A glutamine on a loop of the target, a bacterial glycosyltransferase, sits among a cluster of the binder's hydrogen-bonding groups. Nearby lie a proline-and-methionine patch and the nonpolar faces of target helices. The binder is a helical minibinder of 83 residues that meets this site with helices 1, 2 and 4.

Target sequence: MILVTVGTQFGFDRLIQWMDEWAAVHPDVDVFAQIGDGDFKPAHMRWTREISPMDFPSVISAASAIVSHAGMGTIISANLSSKTIIIVPRRAGLGEHRNEHQLATARRFSDLPGCRVAETQKQLDTHLASLDSSISASMGAAAGDLSQKIFEFLEREPSA

Starting binder: SNEEYNNNIKKILDKLEKKFAKGEMDDDDEDLAGFLLIMAGFSPVVPDLARRILKLMKGVMALNKKLARYYKEKVKVVEKKLQ

Backbone model:
């Protein structure tokens, strides 16, 4: 199951549309999307508005891969659970966020094992096509390294 | 190690508490506070940090009704764990 998440506070219709279009041409793949307050309702994947914080660890564990906005909590959760995550940052230039903090977050975590960034639909489709070949090989060793990487990120204040 | 893990949680929490006191938390900071609350439900977060996480998250929830509804039950679970 591919989990799609957009966080707790805002919708992210661009990401949900991209994943719905991908799911339309991959009907054998189970895709489950948390769409938040978004207006776009998927036609080709299962969806819900919210995943309870009580259920979030179990849903992450059940996922084979995650596609998500660039939320630091979701990135950390995926990495701690040894899940590949594809990050699509919200863009201020598209009215999706107040600033480009998510783009900065995505770029800072882009070299984390199991973390990939898609700024375009084509990049997202490319990363989705490669999931079967890379999921489990590089991810298991990183809990202490993840904590250090989070700390280093938080000590560097965002310029935006 | 558990000590290193808790030290990193503490550093994150120190920064968020300062931002909260200044009224400077943005939505990414609020989501990170919610992540800390989720982690406080797991060992090995030490009780003193878990109490500070609860205090911070209750403060965030007082100012954001959507987050208050979303995290309400998780707060109760963490409180029960600390009894």
């Amino acid at each position: 199951m591919i989990l799609v998440t957009v966080g707790t506070q805002f919708g992210f219709d661009r990401l949900i549309q991209w994943m719905d279009e991908w799911a339309a041409v991959h009907p054998d793949v189970d895709v489950f999307a948390q769409i938040g307050d978004g207006d776009f309702k998927p036609a080709h994947m299962r969806w819900t508005r919210e995943i309870s914080p009580m259920d979030f660890p179990s849903v992450i564990s059940a996922a084979s891969a995650i596609v998500s906005h660039a939320g630091m909590g979701t990135i950390i959760s995926a990495n701690l659970s040894s899940k590949t995550i594809i990050i699509v940052p919200r863009r201020a230039g598209l009215g999706e966020h107040r600033n480009e903090h998510q783009l900065a977050t995505a770029r800072r975590f882009s070299d984390l094992p199991g973390c990939r960034v898609a700024e375009t639909q084509k990049q997202l489709d490319t990363h989705l096509a490669s999931l079967d070949s890379s999921i489990s090989a590089s991810m298991g060793a990183a809990a202490g390294d993840l904590s250090q990487k989070i700390f280093e990120f938080l000590e560097r204040e965002p310029s935006a | 190690s558990n000590e290193e893990y808790n030290n990193n949680i503490k550093k994150i929490l120190d920064k968020l508490e300062k931002k909260f006191a200044k009224g400077e938390m943005d939505d990414d900071d609020e989501d990170l506070a919610g992540f800390l609350l989720i982690m406080a439900g797991f060992s090995p977060v030490v009780p003193d940090l878990a109490r500070r996480i609860l205090k911070l998250m209750k403060g965030v929830m007082a100012l954001n009704k959507k987050l208050a509804r979303y995290y309400k039950e998780k707060v109760k679970v963490v409180e029960k764990k600390l009894q």

Every structure and outcome here comes from computation, and none has been measured. Each round makes one or more swaps in the incumbent, the best binder so far. Target residues are marked as such, and all others belong to the binder.

## Round 1: two glutamates and an isoleucine

Q: How does D27E+K66E+V77I fare against the starting design?

A: It ranks lower, and its placement on the target is uncertain. In the incumbent, D27 hydrogen-bonds to target Q9 and H97, K66 forms a salt bridge with target D37, and V77 touches target M54. Reversing the charge beside target D37 plausibly causes repulsion, but the swaps are not tested separately.

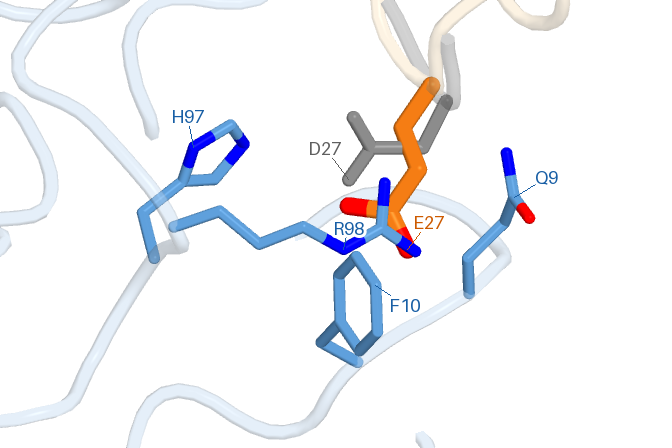
D27E overlaid on the earlier pose, with the old side chain gray, the new one orange, and target Q9, F10, H97 and R98 blue. Only one of the repeated predictions is pictured each time, with dashes for its possible hydrogen bonds; the description keeps to bonds found in a majority of the models.

## Round 2: an added hydroxyl

Q: What does F42Y do in helix 2?

A: Predicted affinity falls. F42 rests against target P57, while the tyrosine variant cannot be placed reliably. The added hydroxyl may make the side chain too long for this spot.

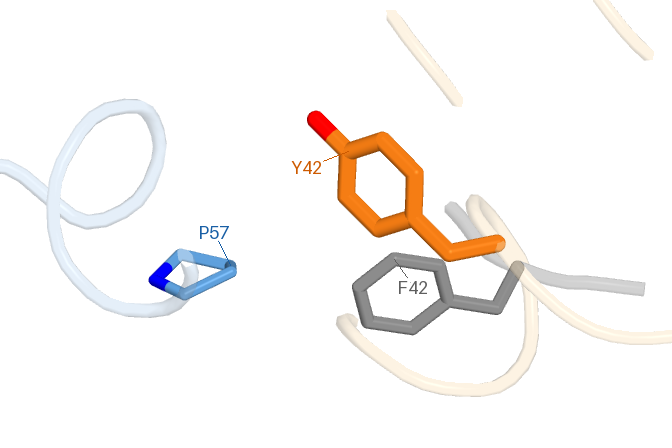
F42Y beside target P57.

## Round 3: from ring to amide

Q: And F42N, at the same position?

A: It ranks far higher and becomes the incumbent. The small, polar asparagine only grazes target P57, and L32 loses its packing against target M72. These thinner contacts do not explain the gain.

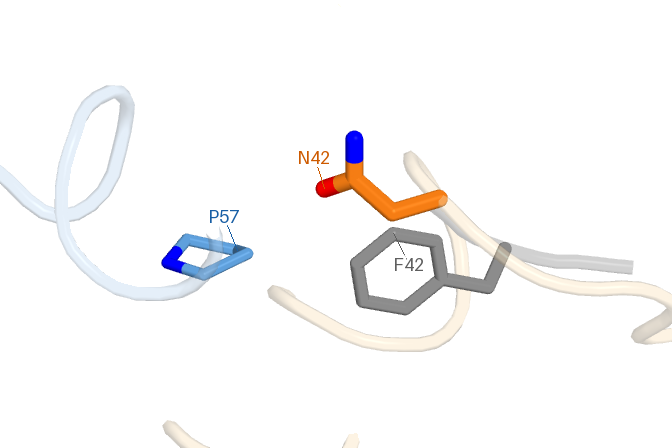
F42N beside target P57.

## Round 4: lysine in helix 4

Q: What follows from Y70K?

A: The swap is predicted to be harmful. Y70 lies across target T8 and the target loop from E50 to P53, hydrogen-bonding to the backbone of target I51. Lysine bonds to target T8 and pairs with target E50, but covers less of the loop. The salt bridge apparently cannot replace the broad ring and its backbone bond.

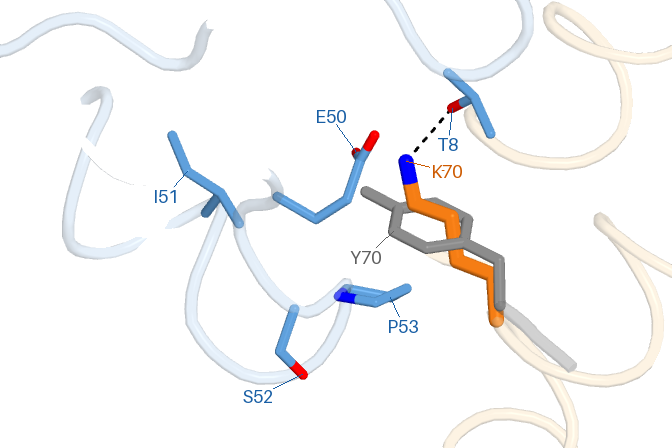
Y70K with target T8, E50, I51, S52 and P53.

## Round 5: one carbon fewer

Q: Does I38V in helix 2 change the ranking?

A: It is predicted to be neutral, so I38 stays. Both side chains reach target P53 and P57, suggesting that the smaller branched residue suffices in this setting.

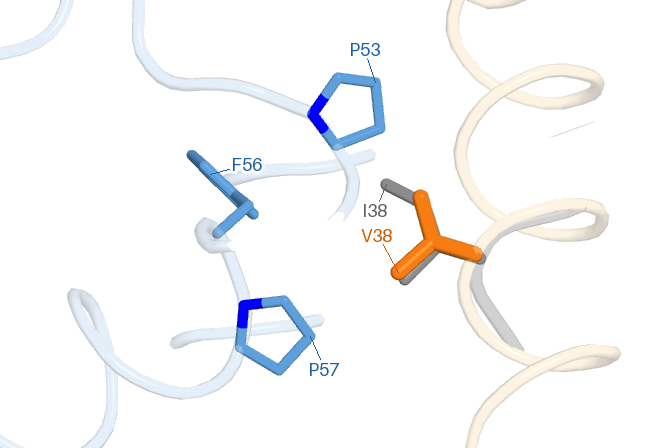
I38V with target P53, F56 and P57.

## Round 6: a loop and helix 4

Q: Where does D26N+K66Y+Y70N rank?

A: Far lower, with no dependable model of the complex. D26, in a loop, only brushes target H101. The other swaps remove the charge that pairs with target D37 and the ring that covers target I51 and P53, making them the likelier causes.

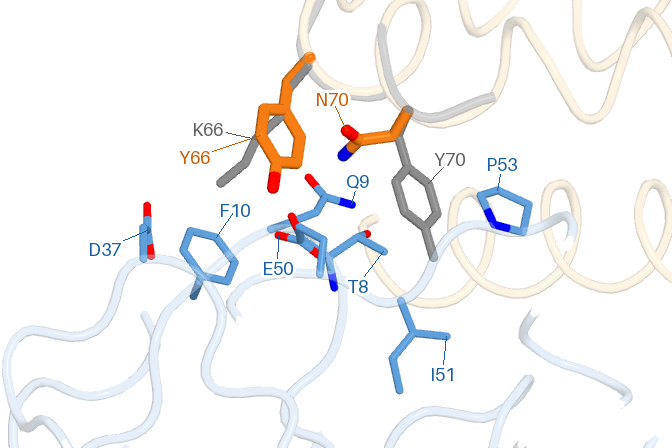
K66Y+Y70N overlaid on the earlier pose, near target T8, Q9, D37, I51 and P53.

## Round 7: polar to nonpolar

Q: What is the effect of D31I+N42M+K74A?

A: Predicted affinity falls sharply, and the binding geometry is unresolved. D31 hydrogen-bonds to the backbone of target M72 and G73, which an isoleucine side chain cannot do. Alanine lacks the reach of K74 over target P53 and M54, while methionine adds bulk near target P57. Any of these could contribute.

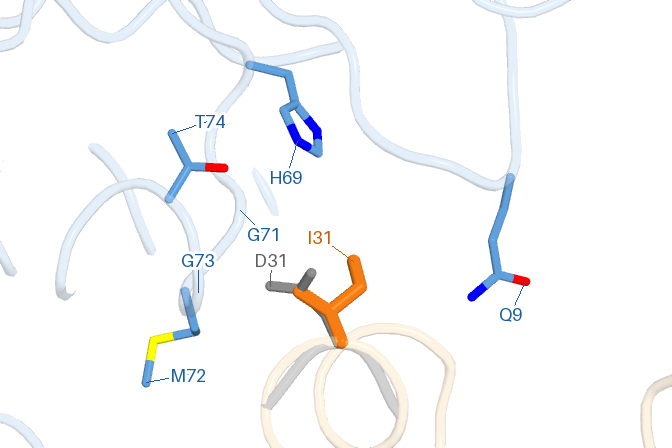
D31I overlaid on the earlier pose, near target Q9, H69, M72, G73 and T74.

## Round 8: asparagine in helix 4

Q: How does Y70N fare alone?

A: It is predicted to be strongly deleterious, leaving no trustworthy pose. Asparagine is probably too short to span target T8 and P53 as tyrosine does. This swap could account for round 6, though that does not clear its companions there.

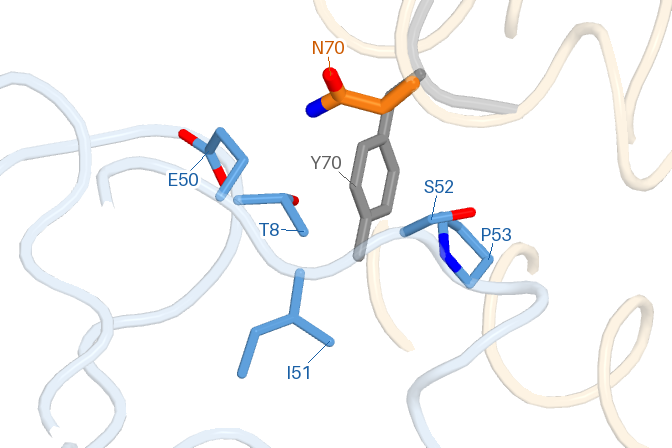
Y70N with target T8, E50, I51, S52 and P53.

## Round 9: a longer side chain

Q: What does V77M do in helix 4?

A: Predicted affinity rises, and M77 is carried forward. Both residues touch target M54, but flexible methionine may fit against it better. Contacts also appear elsewhere, including L16 with target L154 and a salt bridge from D26 to target R156, so the cause may not be local.

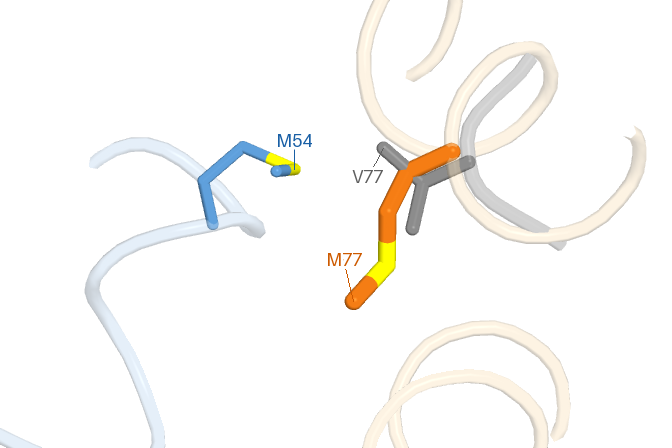
V77M beside target M54.

## Round 10: helices 1 and 2

Q: How does N8M+D31E+M39Q compare?

A: It ranks higher, and all three swaps are kept. Position 8 trades a hydrogen bond with target S147 for nonpolar packing against target L80 and I150. D31 bonds to target T8 and Q9 in the outgoing incumbent, whereas E31 only skims target G7 and H69. Position 39 stays at the fringe of target L80. Burial of M8 is a plausible but unisolated source of the gain.

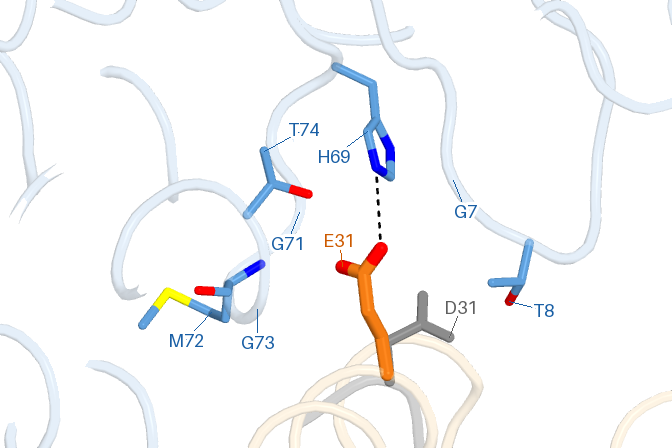
D31E with target G7, T8, H69 and G71 through T74.

## Round 11: a ring in helix 1

Q: What comes of K15Y?

A: The rank is about the same, and the incumbent stands. Tyrosine keeps lysine's contact with target L154 but gives up its salt bridge to target E155, which suggests that this charge pair matters little.

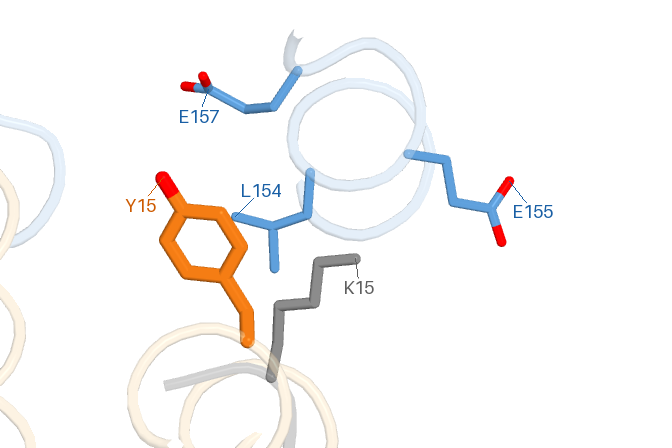
K15Y with target L154, E155 and E157.

## Round 12: redistributing acids

Q: What happens with E31M+L32E+E73L?

A: The variant ranks far lower, and where it sits is unclear. L32 lightly contacts target M72, I76, F153 and L154, a greasy neighborhood where a charge is probably costly. Replacing E31 near target H69, or E73 against target M54, may also matter.

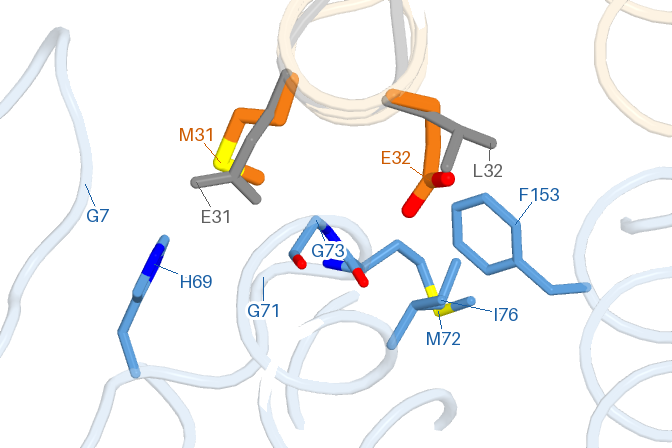
E31M+L32E overlaid on the earlier pose, near target H69, M72, I76 and F153.

## Round 13: two rings and a leucine

Q: Where does K15Y+N42F+K74L land?

A: The set is predicted to be beneficial and gives the new incumbent. Y15 stays against target L154, F42 reaches target M54 as well as P57, and L74 covers target P53 and M54 without lysine's charge. Elsewhere, D28 and E31 gain hydrogen bonds to target Q102 and T74, respectively. Since removing F42 is favored in round 3, its value may depend on its neighbors, or the other swaps may outweigh its cost.

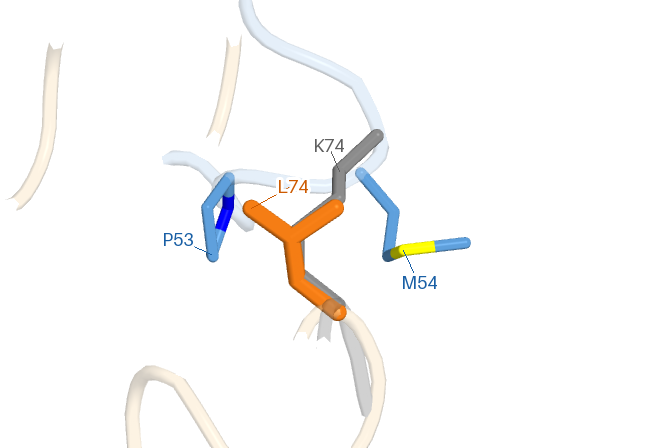
K74L with target P53 and M54.

## Round 14: revisiting position 15

Q: What does the reversal Y15K do?

A: It is predicted to be harmless but no improvement, so Y15 remains. Either residue leans on target L154. The gain in round 13 therefore probably comes from N42F, K74L or both.

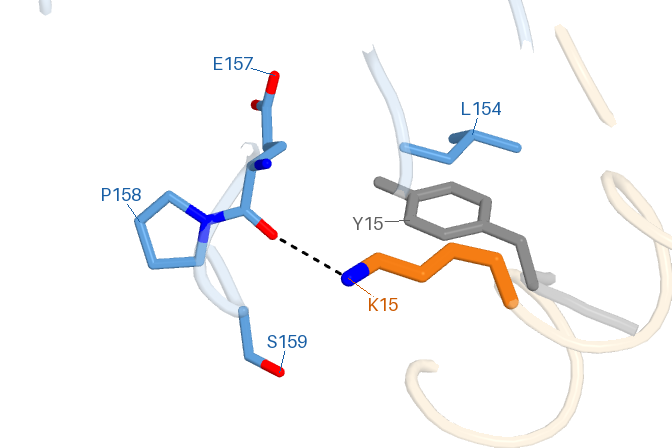
Y15K with target L154, E157, P158 and S159.

## Round 15: valine and two tryptophans

Q: How does I38V+E73W+L74W fare?

A: Predicted affinity falls. I38 nestles against target P53, F56 and P57, while V38 merely grazes the first of these. W73 fails to hold the contact with target M54, though W74 still covers target P53 and M54. Because I38V alone is neutral in an earlier incumbent, the bulky rings may be disturbing the fit.

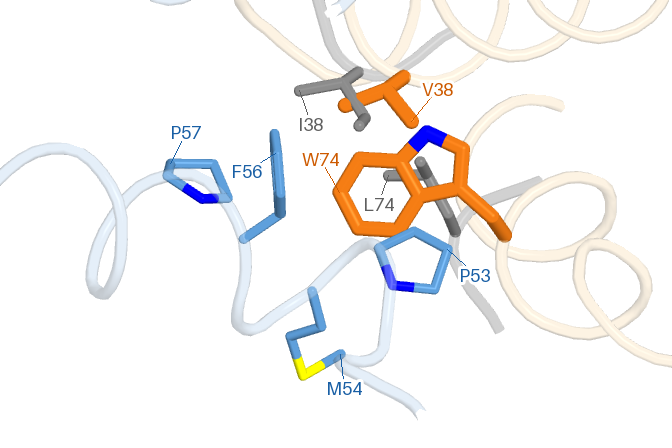
I38V+L74W with target P53, M54, F56 and P57.

## Round 16: leucine in helix 2

Q: What is the result of E30L?

A: Predicted affinity holds about level, and E30 is retained. Leucine gives up glutamate's hydrogen bond to target Q9, and N64 loses its own bond to that residue. These bonds may be dispensable, or offset by new packing such as D27 against target Q9.

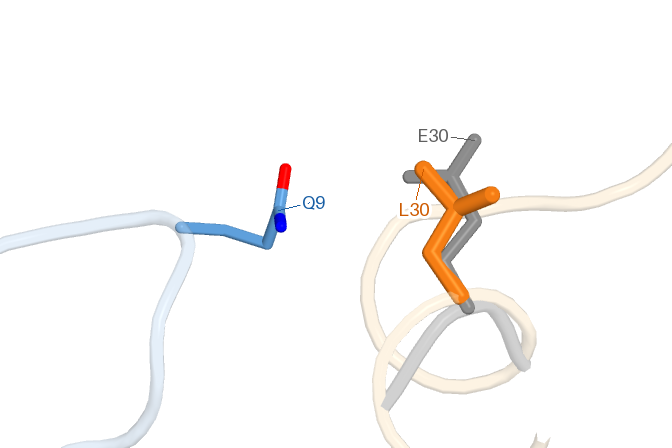
E30L beside target Q9.

## What the predictions favor

The best design overall comes from round 13 and ranks far higher than the start. It carries N8M+K15Y+D31E+M39Q+K74L+V77M, with position 42 back at phenylalanine.

Final binder: SNEEYNNMIKKILDYLEKKFAKGEMDDDDEELAGFLLIQAGFSPVVPDLARRILKLMKGVMALNKKLARYYKELVKMVEKKLQ

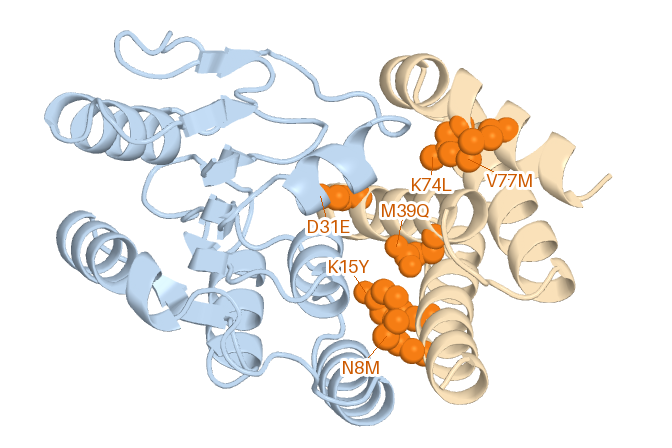
The final complex, with the target pale blue, the binder pale orange, and side chains that differ from the start as orange spheres.

The clearest preference is for tyrosine at position 70, spanning target T8, I51 and P53 and bonding to the loop's backbone. Around target P53, M54 and P57, the predictions favor the nonpolar combination of I38, F42, L74 and M77, although asparagine at 42 ranks far higher in the starting context. M8, I12, L32 and F35 cover the nonpolar faces of the target's helices, while D27, D28, E31 and K66 supply hydrogen bonds. None of these is tested alone. Position 15 accepts lysine or tyrosine, and position 30 glutamate or leucine.

The predictions argue against lysine or asparagine at 70 and tyrosine at 42. Less certainly, since the evidence comes from combined swaps, they favor keeping 66 positive, 31 acidic and 32 nonpolar, and avoiding paired tryptophans at 73 and 74.